# Mutating a nanobody against PhnB

The target was the PhnB protein from Polyangia, or possibly one domain of it.

Target sequence: MRFMMMMMSTEPSESDLPPDPKLGAAIGKFTVEMMKAGVVLMTGGLGPSSMATRIHLEGGVTSAVDGPFPESKELASGFAIIQVKSKEEALEYGRRFMAVHKEALGPSYQGVLEIRPLVGPEDLHR

Starting nanobody, numbered sequentially along the chain: QVQLQESGGGLVQPGGSLRLSCAASGTIVSLVTMGWYRQAPGKERELVASILNLGLTYYAESVEGRFTISRDNVKNTLYLQMNSLKPEDTAMYYCRDFLGDSWGQGTQVTVSS

Predicted starting complex, target first:
């Protein structure tokens, strides 16, 4: 089974401060453990919303709106595509990933990891 | 359709070096996780090394410090540089595109005196 795991930024992405190096090292170590299991198909980091542009289509007219988007409370900051045996396995990887954040950033850290199954062509016809 | 073609295997003495190549088509080696597996006779296929699309690498403990995975994005080719080869490295080596779940035919590496 394939899932997309999306790290949602709930922190104000208004800061250009570099990420916490302790967190970066801990995430890298956990990612290597996932690679050892052979479950990581693709990963990506996303820039802050200050680097983003939204294309709106309204009344048949397109328009571009540059970030940041302070009214948006949950913005994707990174993702992974994983292949696992079950949803329960995907959730276990998700819990371990979030535990890495808690350990690196402390018990007051708050964050959202969204885990969605990837839908194939056969699933679209159901 | 993804096609993967390994080459560069052969017979080598202990302590020798080989460079394996995996020419890819139907996928882009820099956009997905790519890896090398090996299978010795009577053993399960094992992951030897992998590289994420963003460049982070993994190596099995048995090959750490001796093997190097890399890619050439212009040639769309994955490589495995194998140094300080040991008899235990004797196996059929396979290239894998993880997202496409595709494998090559393999290339034989034999390390013997």
């Amino acid at each position: 089974m394939r899932f997309m795991m999306m790290m949602m930024s709930t922190e104000p992405s208004e800061s250009d401060l570099p990420p916490d190096p302790k967190l970066g090292a801990a995430i890298g170590k956990f990612t290597v453990e996932m690679m050892k299991a052979g479950v990581v198909l693709m990963t990506g980091g996303l820039g802050p919303s200050s680097m983003a542009t939204r294309i709106h289509l309204e009344g048949g007219v397109t328009s571009a709106v540059d970030g940041p988007f302070p009214e948006s409370k949950e913005l994707a900051s990174g993702f992974a595509i994983i292949q696992v045996k079950s949803k329960e396995e995907a959730l276990e990887y998700g819990r371990r990933f979030m535990a890495v954040h808690k350990e690196a950033l402390g018990p007051s850290y708050q964050g959202v990891l969204e885990i969605r199954p990837l839908v194939g062509p056969e699933d679209l016809h159901r | 359709q993804v096609q993967l073609q390994e080459s560069g295997g052969g017979l080598v003495q202990p302590g020798g070096s080989l460079r394996l190549s995996c020419a890819a088509s139907g996928t882009i080696v820099s956009l997905v996780t790519m890896g090398w597996y090996r299978q010795a006779p009577g053993k399960e296929r094992e992951l030897v090394a992998s590289i994420l699309n963003l460049g982070l690498t993994y190596y099995a403990e048995s090959v750490e410090g001796r093997f190097t995975i890399s890619r050439d994005n212009v040639k769309n080719t994955l490589y495995l540089q194998m140094n300080s080869l040991k008899p235990e490295d004797t196996a059929m080596y396979y290239c894998r595109d993880f997202l496409g779940d595709s494998w090559g035919q393999g290339t034989q590496v034999t390390v013997s005196s």

All structures and effects on binding were computed, not measured.

## Trial 1: L31->F/T57->S

Binder L31, in CDR1, grazed target M42, while binder T57, in CDR2, lay at the edge of target V32 and M35. The double mutant scored about level with the starting design, which remained the current lead. F31 and S57 kept the same marginal contacts, which may explain why the size changes mattered little.

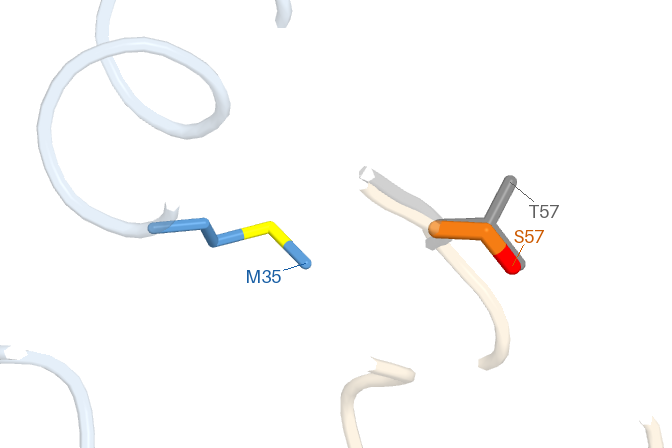
T57->S near target M35, with the old side chain in gray, the new one in orange and the target in blue. Only one of the repeated predictions is pictured each time, with dashes for its possible hydrogen bonds; some don't hold up in repeat predictions, and the text doesn't count them.

## Trial 2: N53->L

Binder N53, in CDR2, rested against target T43 and hydrogen-bonded to its backbone. Leucine was predicted to impair binding and was dropped. The variant could not be placed reliably on the target. A leucine side chain cannot form hydrogen bonds, so loss of that polar link was a plausible cause.

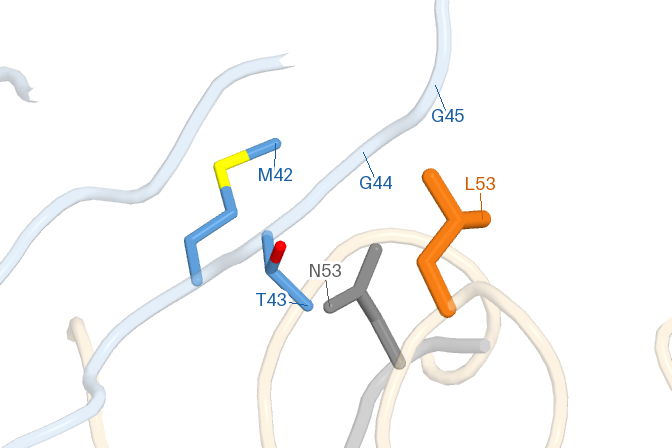
N53->L beside target M42, T43, G44 and G45.

## Trial 3: L99->Y

In CDR3, binder L99 lay against target L41 and made a backbone hydrogen bond to target R2. Tyrosine was predicted to stabilize the complex, and this variant became the current lead. Y99 kept both interactions and also reached target M42 and I81. Its larger aromatic side chain probably covered more of this hydrophobic patch.

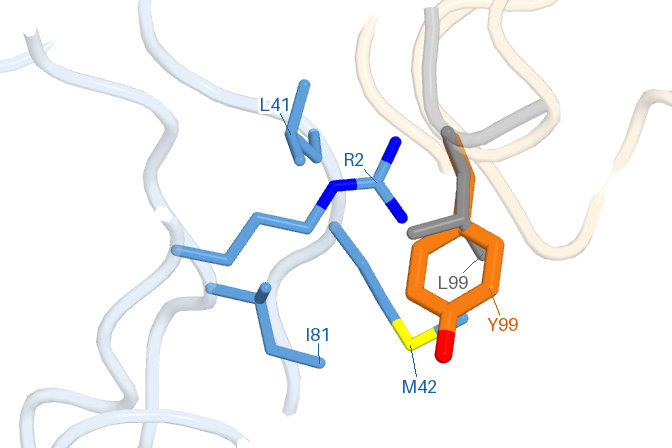
L99->Y among target R2, L41, M42 and I81.

## Trial 4: Y58->T

Binder Y58, in CDR2, leaned on the target's helical residues M35 and K36. The threonine variant scored below the current lead and was set aside. T58 still touched both residues, but the loop's other contacts shifted: binder L52 gained packing with target T43, while binder N53 and L54 lost theirs with target T43 and G44, respectively. The short, branched side chain may have changed how the loop sat.

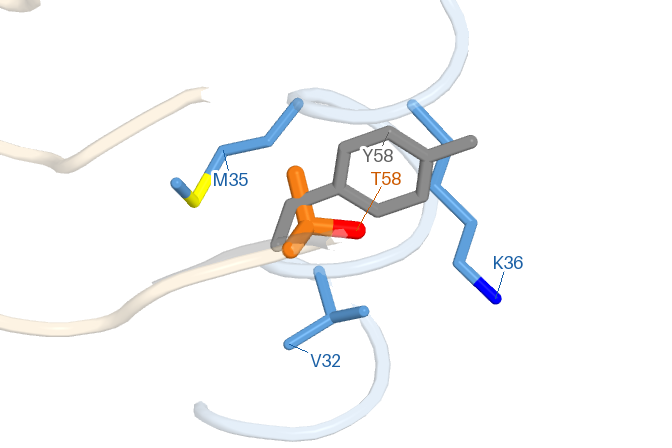
Y58->T facing target V32, M35 and K36.

## Trial 5: L52->R/D101->E

Binder L52, in CDR2, nestled against target M35 and V40, whereas binder D101, in CDR3, only brushed target R2. The pair was predicted to be severely damaging and was rejected. No dependable binding geometry emerged. Putting a charged arginine on a nonpolar surface seemed the likelier cause, although neither mutation was tested alone.

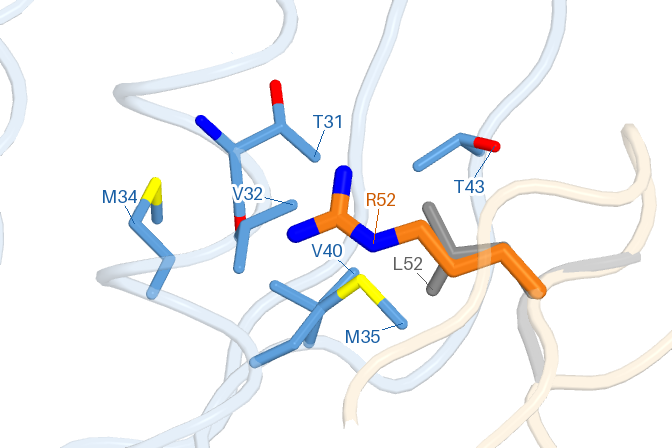
L52->R, superimposed on the earlier design's pose, near target M35, V40 and T43.

## Trial 6: Y58->M/Y59->I

Binder Y58 contacted target M35 and K36, while its neighbor Y59 had no persistent contact with the target. Together the mutations were computed to be favorable, and both joined Y99 in the current lead.

M58 kept the old contacts and added target V32, and I59 just reached target K36. A long, flexible, nonpolar side chain may follow the helix surface better than a rigid tyrosine or a short threonine, but the contribution of I59 could not be separated.

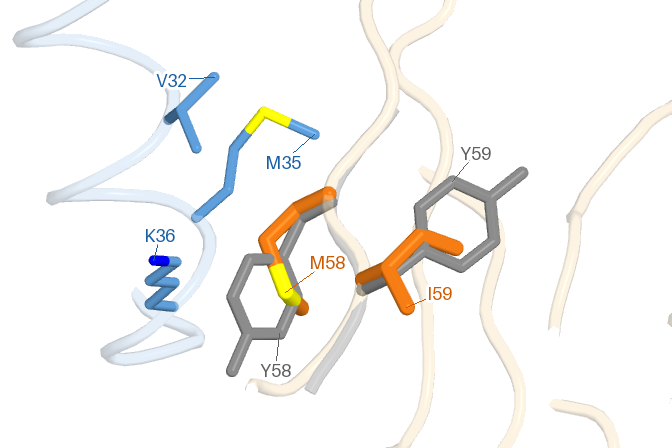
Y58->M/Y59->I alongside target V32, M35 and K36.

## Trial 7: L52->R/L56->D

Both binder leucines lay in CDR2, L52 against target M35 and V40, and L56 against target T31, V32 and M35. Their replacement was predicted to destabilize the complex greatly, so the leucines stayed. The binding mode became uncertain, probably because burying charges on a largely nonpolar surface is costly. Since trial 5 also contained R52, the effect of D56 itself remained unknown.

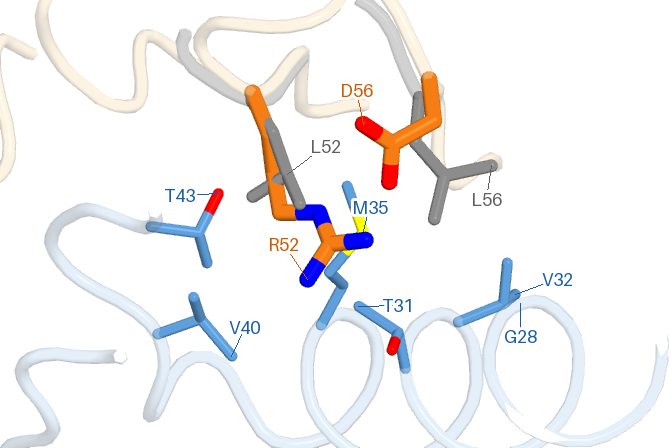
L52->R/L56->D, overlaid on the earlier design's pose, with target T31, V32, M35 and V40.

## Trial 8: T57->Y

Binder T57 made only glancing contact with target V32 and M35. With tyrosine there, the design scored far below the current lead and was discarded. Y57 remained just as peripheral, while binder L54 lost its packing with target G44. These contacts hardly explained so large an effect. As the smaller serine had been tolerated within the pair in trial 1, the bulky ring may have disturbed CDR2.

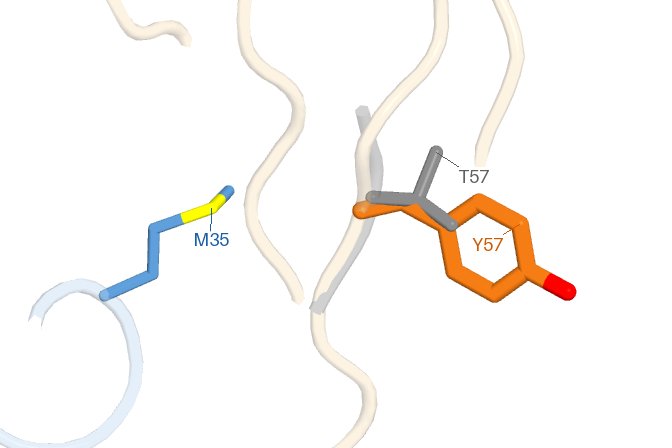
T57->Y next to target M35.

## Trial 9: L31->V/L54->D

Binder L31 skimmed target M42, and binder L54, in CDR2, sat against target G44. This combination was predicted to improve binding, and both mutations entered the current lead.

V31 lightly touched target M42 and T43, while D54 had no lasting contact, so the contacts did not account for the gain. Aspartate may suit a solvent-exposed turn, or valine may fit CDR1 better; the trial could not distinguish these possibilities.

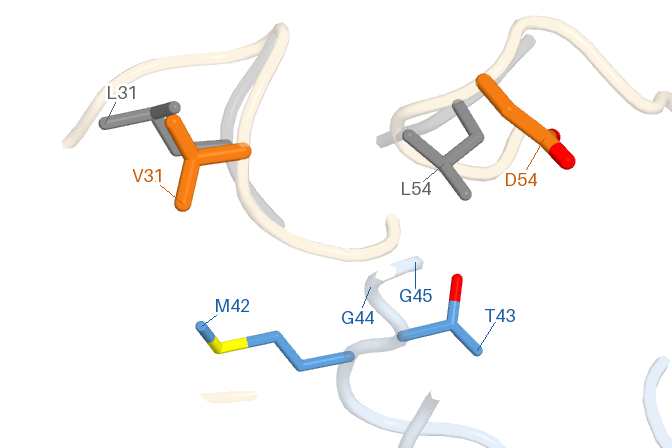
L31->V/L54->D near target M42, T43, G44 and G45.

## Trial 10: Y99->E

Binder Y99 covered target L41, M42 and I81 and had a backbone hydrogen bond to target R2. Glutamate was computed to be highly unfavorable, and tyrosine was retained. E99 merely grazed target R2 and L41. In addition, binder N53 lost a hydrogen bond to target T43 while gaining packing with target M42, and binder F98 lost its packing with target L41. Any attraction to the arginine apparently could not repay the lost hydrophobic contact.

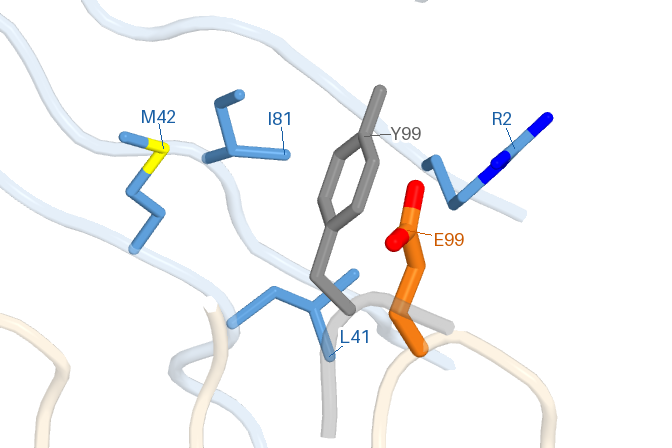
Y99->E with target R2, L41, M42 and I81.

## Trial 11: T33->L/D101->Y

Binder T33, in CDR1, hydrogen-bonded to the backbone of target V40 and L41. It also lay against target L41 and shared a main-chain hydrogen bond with it. Binder D101 was at the fringe of target R2. The mutations were predicted to impair binding severely, and neither was kept. The complex had no well-defined arrangement. Loss of the threonine hydroxyl was a reasonable explanation, though Y101 could also have contributed.

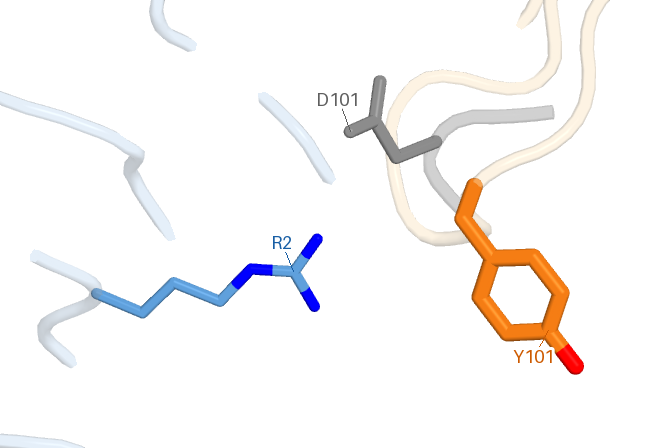
D101->Y, placed in the earlier design's pose, beside target R2.

## Trial 12: L52->Y/Y99->A

Binder L52 touched target M35 and V40, while binder Y99 engaged target R2, L41, M42 and I81. The variant scored far below the current lead, which stood unchanged. Its position on the target could not be established. Tyrosine may have crowded one hydrophobic site while alanine left the other uncovered, and either might have sufficed.

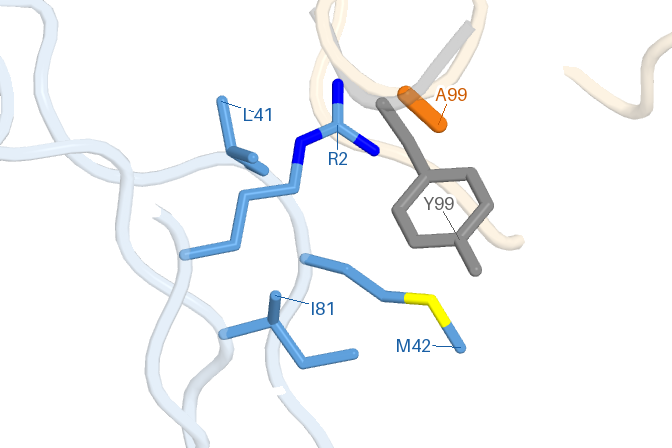
Y99->A, superimposed on the earlier design's pose, among target R2, L41, M42 and I81.

## Trial 13: V32->E

The binder's own V32, in CDR1, made faint contact with target L41 and M42. Glutamate was predicted to be very damaging and was not adopted. E32 retained only a light touch on target M42, too small a change to explain the result. A charge beside the hydrophobic strand may have been costly, or it may have unsettled the adjacent binder T33.

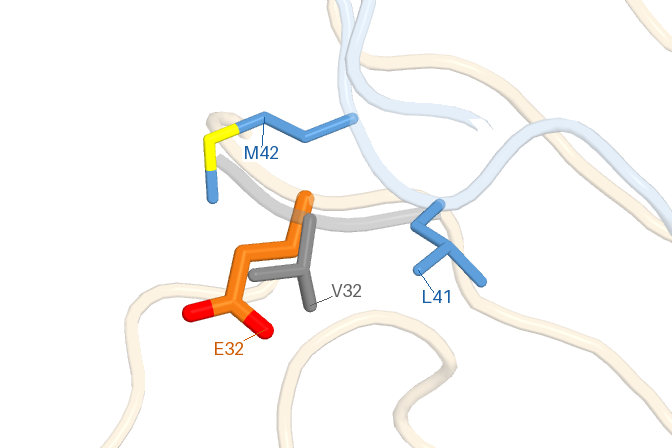
Binder V32->E close to target L41 and M42.

## Trial 14: F98->P/Y99->W

In CDR3, binder F98 rested on target G38 and L41, and binder Y99 spanned target L41, M42 and I81 while bonding to target R2. The pair was computed to be strongly unfavorable and was abandoned.

Both new residues made backbone hydrogen bonds to target R2, but P98 lacked the packing of the phenyl ring. W99 kept target L41 and I81 and exchanged M42 for L118. Lost packing, proline's backbone constraint or tryptophan's bulk could each have been responsible.

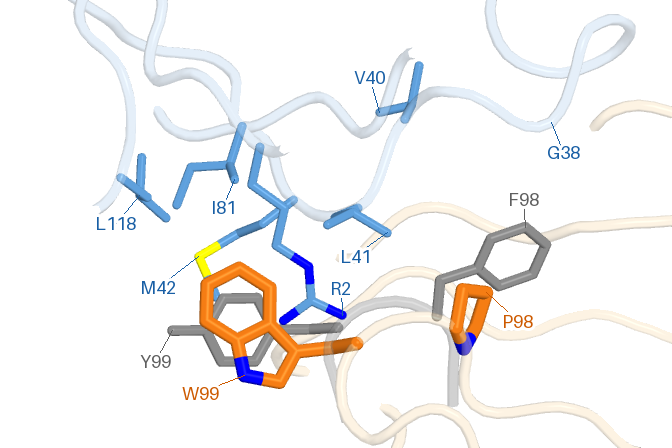
F98->P/Y99->W with target R2, G38, L41, M42, I81 and L118.

## Trial 15: S50->G

Binder S50, in CDR2, only just met target M35. Glycine was predicted to destabilize the complex, so serine stayed. G50 kept the marginal contact, and binder T33 even gained packing with target V40. The contacts thus offered no clear reason, although glycine may have made the backbone too flexible.

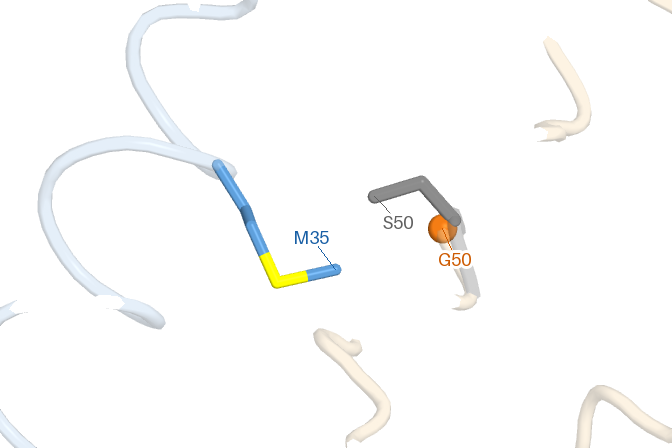
S50->G opposite target M35.

## Trial 16: T33->G

Binder T33 pressed against target L41 and hydrogen-bonded to the backbone of target V40 and L41. The glycine variant scored far below the current lead and was rejected. No trustworthy placement was found for it. This single mutation isolated the importance of T33, whose side chain probably both bonded to the target and steadied the main-chain pairing.

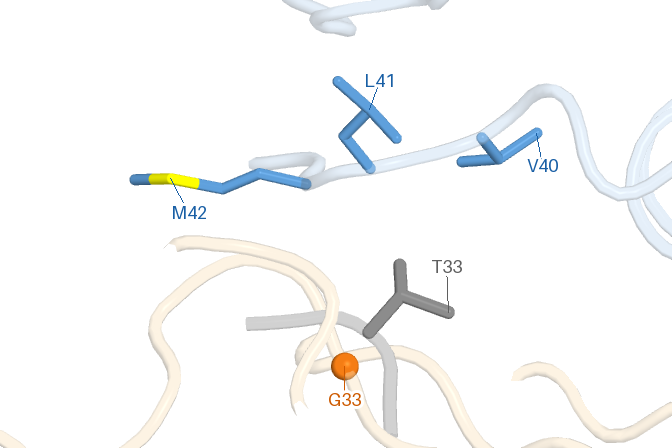
T33->G, overlaid on the earlier design's pose, beside target V40, L41 and M42.

## The final design: L31->V/L54->D/Y58->M/Y59->I/L99->Y

The best design combined the mutations of trials 3, 6 and 9. It scored far above the starting nanobody, and its interface was predicted with confidence.

Final sequence: QVQLQESGGGLVQPGGSLRLSCAASGTIVSVVTMGWYRQAPGKERELVASILNDGLTMIAESVEGRFTISRDNVKNTLYLQMNSLKPEDTAMYYCRDFYGDSWGQGTQVTVSS

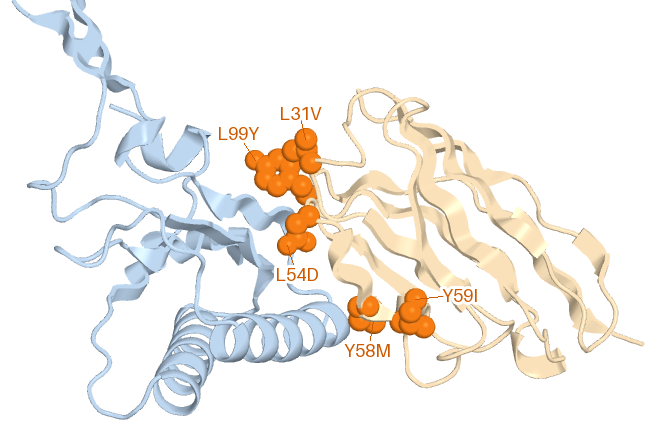
The whole final complex, with the target in pale blue, the binder in pale orange and the side chains that differ from the start as orange spheres.

The predictions favored a binder that combined hydrogen bonds to the target's backbone with nonpolar packing nearby. Binder T33 bonded to target V40 and L41, and binder N53 to target T43, so small polar side chains were preferred at both positions. Binder L52, L56 and M58 surrounded target M35 on the helix, where aliphatic or flexible nonpolar side chains fared best. The aromatic binder residues F98 and Y99 covered target L41, with tyrosine extending to target M42 and I81.

The predictions argued against replacing binder T33, N53 or S50 with side chains unable to hydrogen-bond, and against glutamate at binder positions 32 and 99, a bulky ring at 57 or a short threonine at 58. Charges at binder positions 52 and 56, tyrosine at 52 and proline at 98 also appeared worth avoiding, although that evidence came only from paired mutations.